Researcher: The surface our antibody Fv covers takes in a helix, the loop after it and the neighbouring strands of a DNA glycosylase AlkZ-like family protein from Nocardia farcinica.

The target sequence is MWARPRSPRASHSGTEQMVLQYVESFGPITRGKAAELCLLTPQQATRLLGRMVDRGKLIRIGERKATVYDLPNAVG

The starting design is VH: QVHLVQSGAEVKKPGASVKVSCKASGYTFTFHFLHWVRQAPGQRLEWMGWILFSVGYTRYSQKFQDRVTITRDTSASTAYMELSSLRSEDTAVYYCALFPGPGDFSPNFIWGQGTMVTVSS VL: DIVMTQSPDSLAVSLGERATINCKSSQNLLFFIFNSYNLAWYQQKPGQPPKLLFYWTSDRASGVPDRFSGSGSGTDFTLTISSLQAEDVAVYYCHQHLIRSITFGGGTKVEIK

This is the structural model for those sequences.
């Protein structure tokens, strides 16, 4: 019962699940929000989101500072 | 302190369009969804859509998606909601609002003061 | 879309008595990462925008009196005013922000009997 993210357990996929729930529930996520949600550095968030894009879990929309990440089949 | 200040009341005829502005002050909109919600007299609150202010990415409710356009001007810290093909049932108070997302430690549930739009012939 | 159903539509309660407002969602509102339900309550008085009372079901917003409480889980949620005061006359709304959209309940008008 609080707004803070929690790690669901010690596994390398826990942060991916957190990002996916955010995107599925609320909408596209920024690197900054992913870092906040998952308690990651900006560099770690970039690597996480990049891996998720590379694996087809997310798509990148926009460029540079305006980049957001959404589901591959998301309709705006 | 964040404040959302909306443009003034409007009177429109059926078939026209209305564009309501919402200016934010005291806060940078970098990662926030700005929402538009309306309330017809005596009726429930209805969500119309949101804009992710930093990017301009939007999502509309199914009811309004054919008639509503939400935009923003980042340099003016202002969002806009335009509703076209107005009907008498569009008479309502229109609000802009900020709702917190997951991971917000200090939620900013901020509502604008509301903009009355009256559609009458 | 998730349908939010409030009951009752209106409620008359004597000063100092308990008021109970129910909200039911068409889908489970669990945000599994936080093991918490994404449900908010608002109070709205005539001519004013809504005022937040609770978020994440039971997290109290700043300045909300102790007589108010929020509870629930799954699809069933409750706002309770333990001892109704005159200033509590208002319409109360539940609100969810899940599945990329936002919906509100139809409102419950609370009046003094």
């Amino acid at each position: 019962m609080w707004a803070r993210p929690r790690s669901p357990r010690a596994s390398h996929s826990g942060t991916e699940q957190m990002v996916l729930q955010y995107v599925e529930s609320f909408g596209p996520i920024t690197r900054g929000k992913a870092a906040e949600l998952c308690l990651l550095t900006p560099q770690q968030a970039t690597r996480l989101l990049g891996r998720m894009v590379d694996r087809g879990k997310l798509i990148r929309i926009g460029e540079r500072k305006a980049t957001v990440y959404d589901l591959p089949n998301a309709v705006g | 302190q964040v404040h959302l200040v909306q443009s003034g009341a409007e009177v429109k005829k059926p078939g026209a369009s209305v564009k309501v502005s919402c200016k934010a002050s005291g806060y940078t909109f970098t990662f926030h969804f700005l929402h538009w919600v309306r309330q017809a007299p005596g009726q429930r609150l209805e969500w119309m859509g949101w804009i992710l202010f930093s990017v301009g990415y939007t999502r509309y409710s199914q009811k309004f998606q054919d008639r509503v356009t939400i935009t923003r001007d980042t340099s003016a810290s202002t969002a806009y909601m335009e509703l076209s093909s107005l009907r008498s049932e569009d008479t309502a108070v229109y609000y802009c609002a900020l709702f917190p997302g997951p991971g917000d430690f200090s939620p900013n549930f901020i509502w604008g003061q509301g903009t009355m739009v009256t559609v009458s012939s | 879309d998730i349908v939010m159903t409030q009951s009752p539509d209106s409620l008359a309660v004597s000063l100092g008595e308990r008021a109970t407002i129910n909200c039911k969602s068409s889908q489970n509102l669990l945000f599994f990462i936080f093991n918490s339900y994404n449900l908010a309550w608002y109070q709205q008085k005539p001519g004013q925008p809504p005022k937040l009372l609770f978020y994440w079901t039971s997290d109290r917003a700043s300045g909300v009196p102790d007589r108010f409480s929020g509870s629930g889980s799954g699809t069933d949620f409750t706002l309770t005013i333990s001892s109704l005061q005159a200033e509590d006359v208002a319409v109360y709304y539940c609100h969810q922000h899940l599945i990329r959209s936002i919906t509100f309940g139809g409102g419950t008008k609370v009046e003094i009997k």

Modeller: All structures and binding outcomes here are predicted, not measured. Numbering runs sequentially along each chain, without an antibody scheme.

Researcher: In the first trial, should I expect heavy-chain T58F with light-chain S36I to boost binding?

Modeller: No, expect about the same binding. Neither position holds a steady target contact before or after, and the baseline stays.

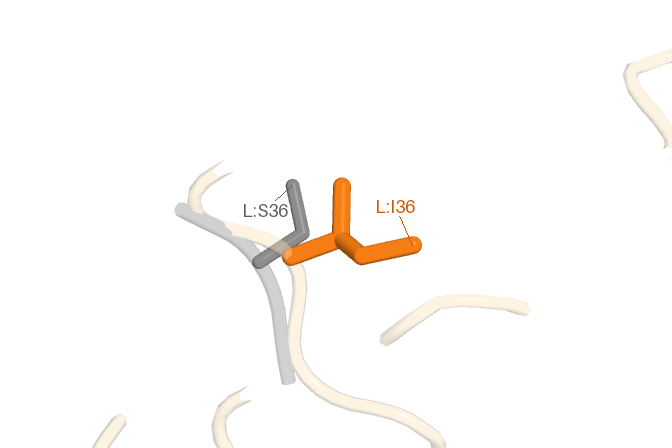
Light-chain S36I, with no target residue near enough to draw; close-ups show old side chains gray, new ones orange and target residues blue. Each close-up shows one of several predicted models, with close polar atoms joined by dashes; the text counts only contacts that most of the models share.

Researcher: Would it bind better or worse after heavy-chain Y57M with light-chain F31Q?

Modeller: Worse, the prediction says, with no reliable pose. In the baseline, heavy-chain Y57 in CDR-H2 touches target P28 and I61 and hydrogen-bonds to D70. Light-chain F31 in CDR-L1 lies against target Q21, Y22, S25 and F26. Either lost ring could matter.

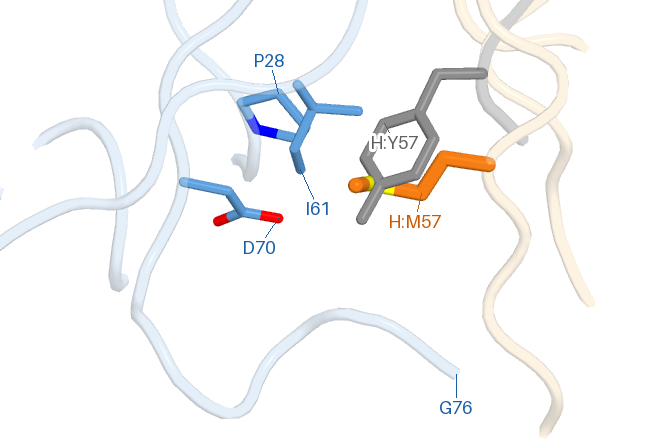
Heavy-chain Y57M with target P28, I61 and D70.

Researcher: Can I order heavy-chain Y57W with light-chain W56L without risking binding?

Modeller: No, binding likely drops, and the pose is again uncertain. Tryptophan may be too bulky beside target P28 and I61. Light-chain W56 in CDR-L2 has no steady target contact, but its replacement could still contribute.

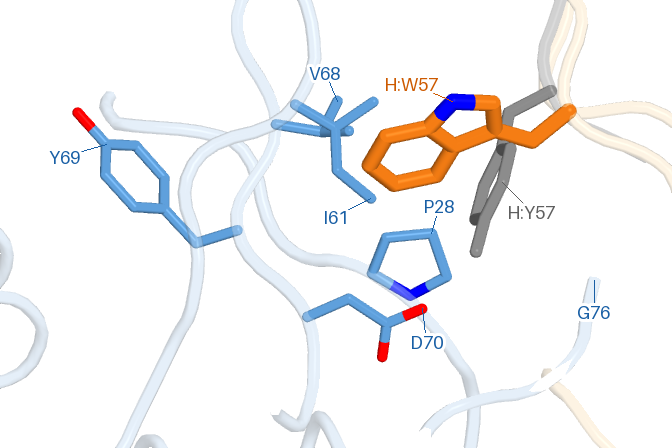
Heavy-chain Y57W laid onto the earlier pose, with target P28, I61 and D70.

Researcher: Would heavy-chain F31D with light-chain L98K be worth keeping?

Modeller: Not especially; predicted binding barely changes, so the baseline stands. Heavy-chain 31 in CDR-H1 trades target T30 for K33, a plausible partner for aspartate. Light-chain 98 in CDR-L3 goes from resting against target S25 to hydrogen-bonding it through the backbone.

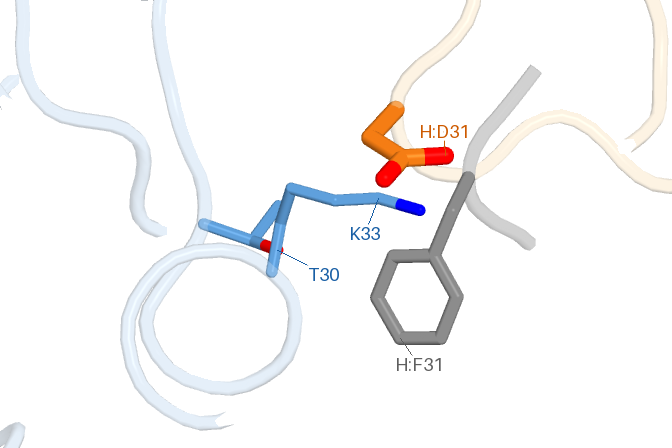
Heavy-chain F31D with target T30 and K33.

Researcher: Characterise the effect of heavy-chain Y57V with light-chain I33P.

Modeller: Favourable: predicted binding improves, and this becomes the baseline. The valine keeps target I61 but gives up P28 and the D70 hydrogen bond. The proline keeps target M18 and Q21 and adds L37, though backbone hydrogen bonds to Q21 disappear. Compact nonpolar side chains may fit these patches better, but I cannot divide the credit.

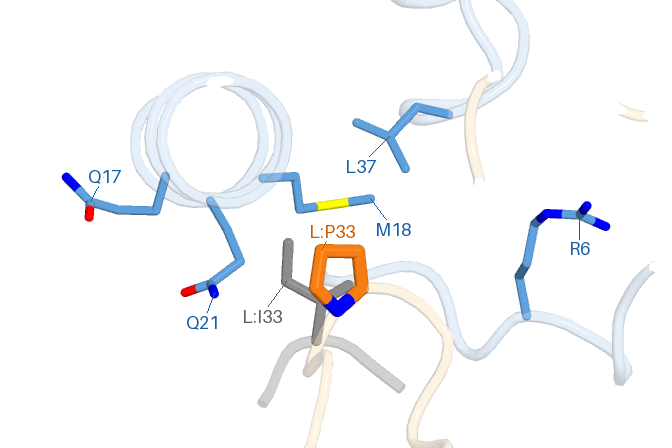
Light-chain I33P with target M18, Q21 and L37.

Researcher: Give me a call on light-chain F31W with F34D: keep, cut or indifferent?

Modeller: Cut; modelled binding worsens sharply, with no dependable pose. Tryptophan may crowd the spot that light-chain F31 fills on the target helix. Aspartate puts a charge where light-chain F34 meets target R6 and the greasy L37.

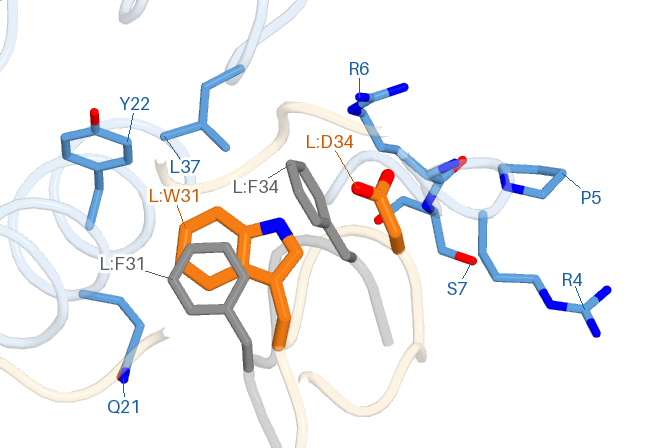
Light-chain F31W and F34D laid onto the earlier pose, with target R6, Q21, Y22 and L37.

Researcher: Should I expect a boost from light-chain F31Q with H97F?

Modeller: No, expect a steep decline and no settled pose. Both original residues touch target F26. Glutamine probably replaces a ring poorly there, although the CDR-L3 mutation at 97 may share the blame.

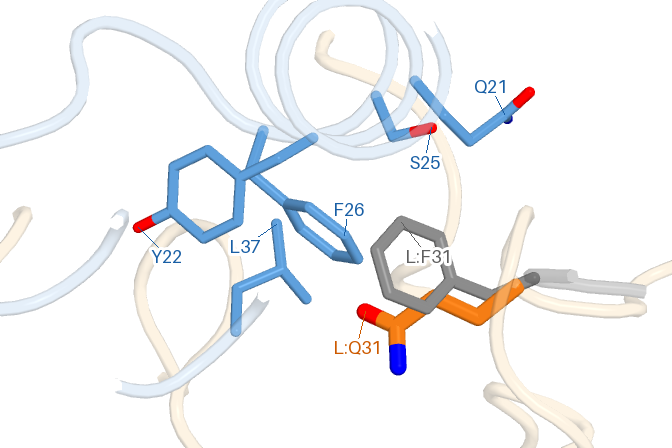
Light-chain F31Q laid onto the earlier pose, with target Q21, Y22, S25 and F26.

Researcher: Better or worse after heavy-chain P102D with G103S?

Modeller: Better, by prediction, so both enter the baseline. In CDR-H3, position 102 leaves target W2, Y22 and F26 and makes a backbone hydrogen bond to K33. Position 103 loses its own bond to that lysine and only grazes the target. Heavy-chain F105 gains target Y22, and light-chain S36 and W56 reach target R4, so the benefit may come from a loop rearrangement.

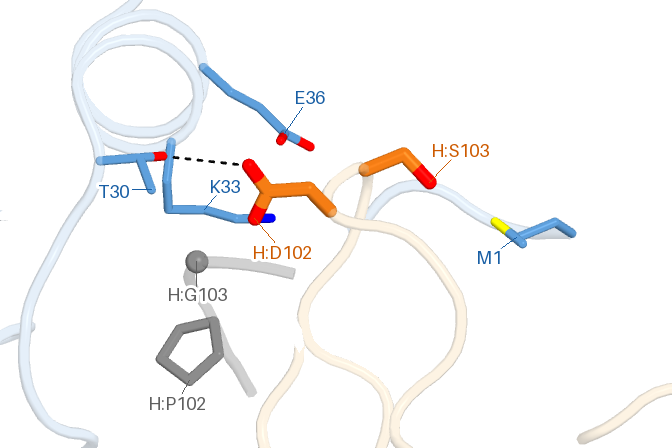
Heavy-chain P102D and G103S with target K33 and E36.

Researcher: Is heavy-chain V57G with light-chain F31T safe to order?

Modeller: No, binding likely falls a long way, and no pose is convincing. Glycine has no side chain to offer target I61, and threonine probably covers too little of target Y22 and F26.

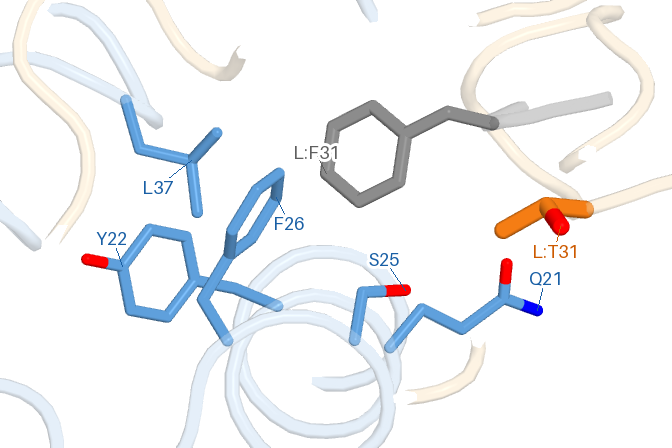
Light-chain F31T with target Q21, Y22, S25 and F26.

Researcher: If heavy-chain F33R with light-chain R100M were adopted, would it be worth keeping?

Modeller: No, computed binding declines. Light-chain R100 in CDR-L3 forms a salt bridge with target D70 and hydrogen-bonds to the V23 backbone; methionine can do neither, leaving a backbone bond to E24. Heavy-chain 33 in CDR-H1 moves off target G27 and P28 to touch and hydrogen-bond F26, which apparently does not compensate.

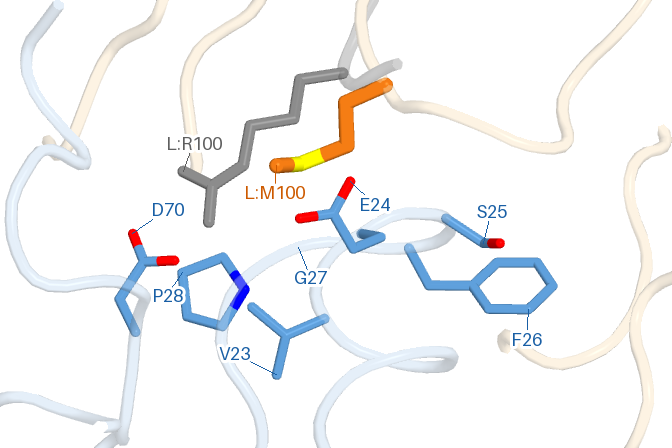
Light-chain R100M with target V23, E24 and D70.

Researcher: How would you characterise heavy-chain F105V with light-chain H97K?

Modeller: Very unfavourable: predicted binding suffers heavily. The phenylalanine lies against target Y22, K33 and L37, whereas valine merely brushes W2, suggesting it is too short. The new lysine still meets target F26, but light-chain bonds to target R4 are lost.

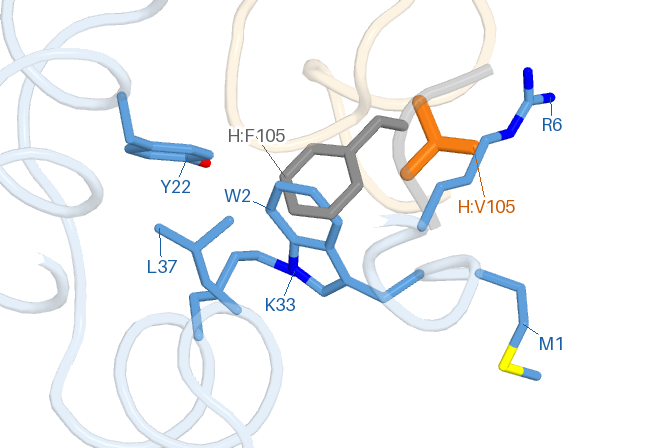
Heavy-chain F105V with target W2, Y22, K33 and L37.

Researcher: Keep, cut or indifferent on heavy-chain L52A with F105Y?

Modeller: Cut; the model has binding much worse and the pose shifted. Alanine in CDR-H2 loses the leucine's hold on target P28 and V68. Tyrosine keeps target Y22 and K33 but loses L37, perhaps because its hydroxyl suits that nonpolar neighbour poorly.

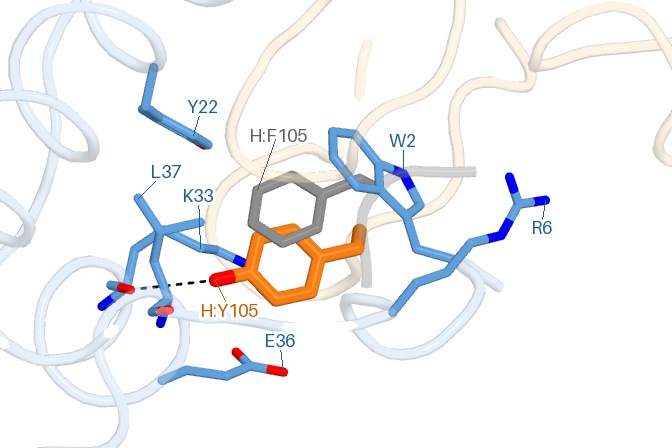
Heavy-chain F105Y with target Y22, K33 and L37.

Researcher: Will heavy-chain V55Y with light-chain P33V boost binding?

Modeller: No, expect a decline. The tyrosine in CDR-H2 keeps target V68 but swaps I61 for A66. The valine keeps target M18, adds L37, and backbone hydrogen bonds to Q21 return. These contacts do not clearly explain the drop.

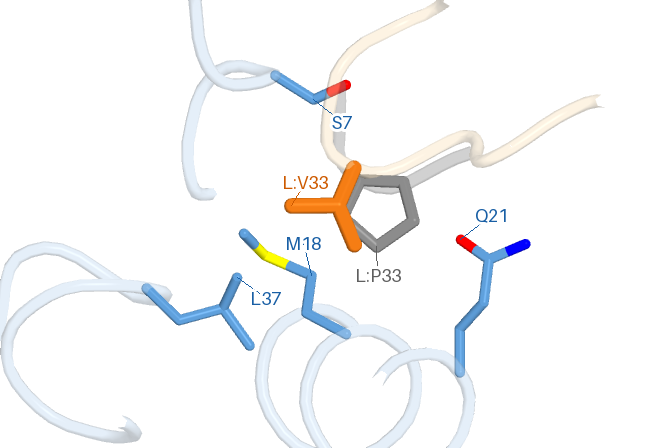
Light-chain P33V with target M18, Q21 and L37.

Researcher: Would it bind better or worse with light-chain F31I and S36P?

Modeller: Far worse, the model suggests, with no trustworthy pose. Isoleucine is nonpolar but lacks a flat ring to lay against target Y22 and F26. Proline removes the serine that hydrogen-bonds to target R4 and may distort CDR-L1.

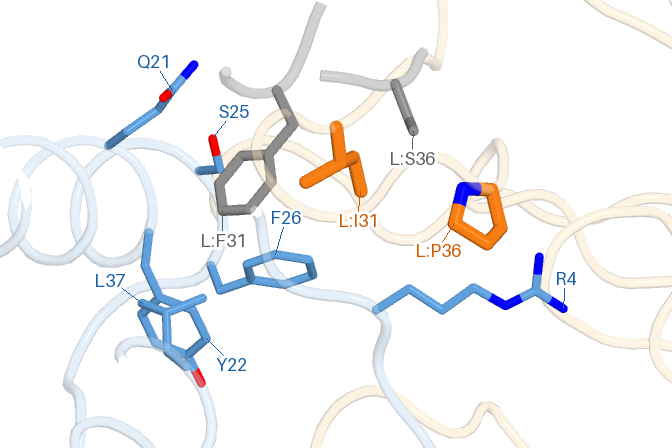
Light-chain F31I and S36P with target R4, Y22 and F26.

Researcher: Can I order heavy-chain D104G with F105L without losing binding?

Modeller: Yes, binding should improve, making this the baseline. Leucine keeps target Y22 and K33 and exchanges L37 for F26, so an aromatic ring seems unnecessary here. Position 104 has no steady target contact either way, though glycine might help CDR-H3 settle.

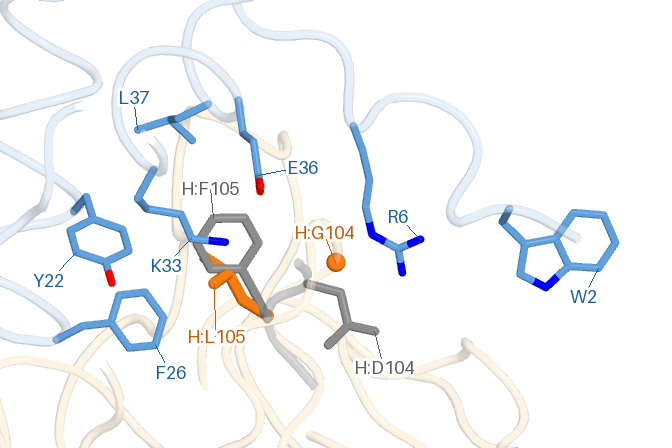
Heavy-chain F105L and D104G with target Y22, F26, K33 and L37.

Researcher: Is heavy-chain G101L with light-chain F34A worth adopting?

Modeller: No, predicted binding declines. The CDR-H3 glycine makes a backbone hydrogen bond to target K33, which leucine hardly reaches, perhaps because the added side chain reshapes the loop. Light-chain 34 trades glancing contacts with target P5 and L37 for W2.

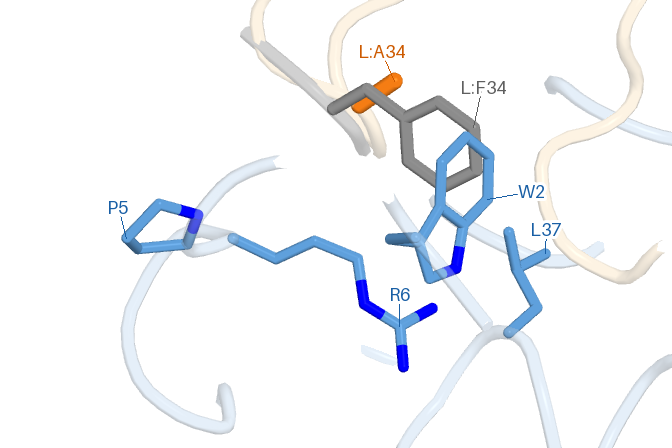
Light-chain F34A with target W2, P5 and L37.

Researcher: Characterise light-chain H97M with R100N.

Modeller: Strongly unfavourable in the prediction. Methionine still touches target F26, but asparagine, shorter and uncharged, loses the target D70 salt bridge and keeps only a backbone bond to E24. Heavy-chain R59 picks up target D70, apparently without making up the loss.

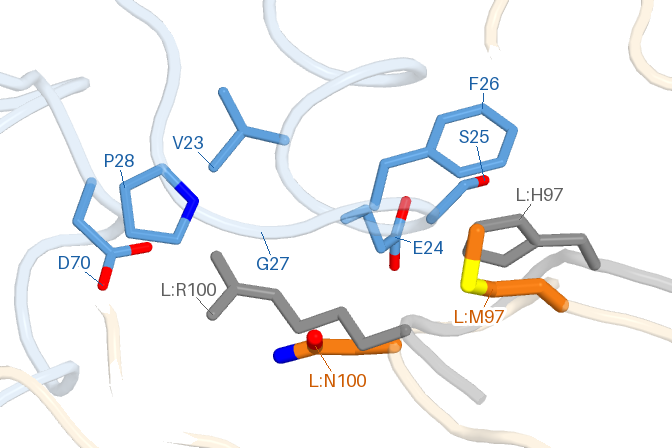
Light-chain R100N and H97M with target V23, E24, F26 and D70.

Researcher: Which design comes out best overall?

Modeller: The one carrying heavy-chain Y57V, P102D, G103S, D104G and F105L with light-chain I33P. It is predicted to bind far better than the start, with a confidently modelled interface.

Its sequence is VH: QVHLVQSGAEVKKPGASVKVSCKASGYTFTFHFLHWVRQAPGQRLEWMGWILFSVGVTRYSQKFQDRVTITRDTSASTAYMELSSLRSEDTAVYYCALFPGDSGLSPNFIWGQGTMVTVSS VL: DIVMTQSPDSLAVSLGERATINCKSSQNLLFFPFNSYNLAWYQQKPGQPPKLLFYWTSDRASGVPDRFSGSGSGTDFTLTISSLQAEDVAVYYCHQHLIRSITFGGGTKVEIK

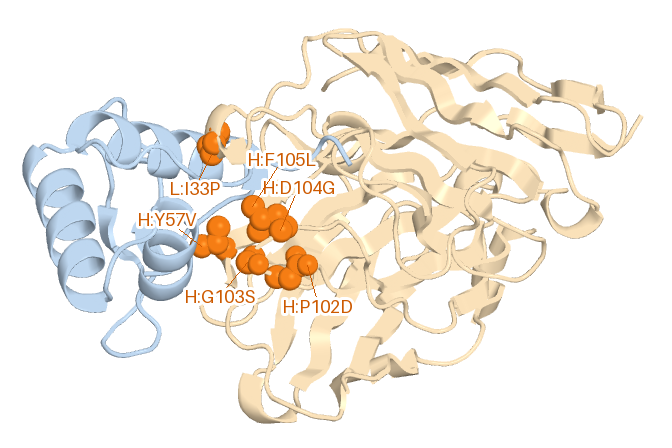
The final complex, target pale blue and binder pale orange, with side chains that differ from the start as orange spheres.

Researcher: What does this target want from a binder?

Modeller: Mutations came in pairs, so single-position lessons are inferences. The predictions favour nonpolar cover on target Y22 and F26, from phenylalanine at light-chain 31 and leucine at heavy-chain 105, with light-chain P33 against target M18 and Q21. Over target P28, I61 and V68, they favour modest aliphatic side chains at heavy-chain 52, 55 and 57, beside the rings of heavy-chain F33 and W50. The polar anchors are light-chain R100, pairing with target D70, and the backbone of heavy-chain G101 and D102, bonding to target K33.

They disfavour replacing light-chain F31 or R100, since every variant doing so scores worse. They also argue against valine or tyrosine at heavy-chain 105, bulk at heavy-chain 55 or 101, and trimming heavy-chain 52 or 57 to alanine or glycine.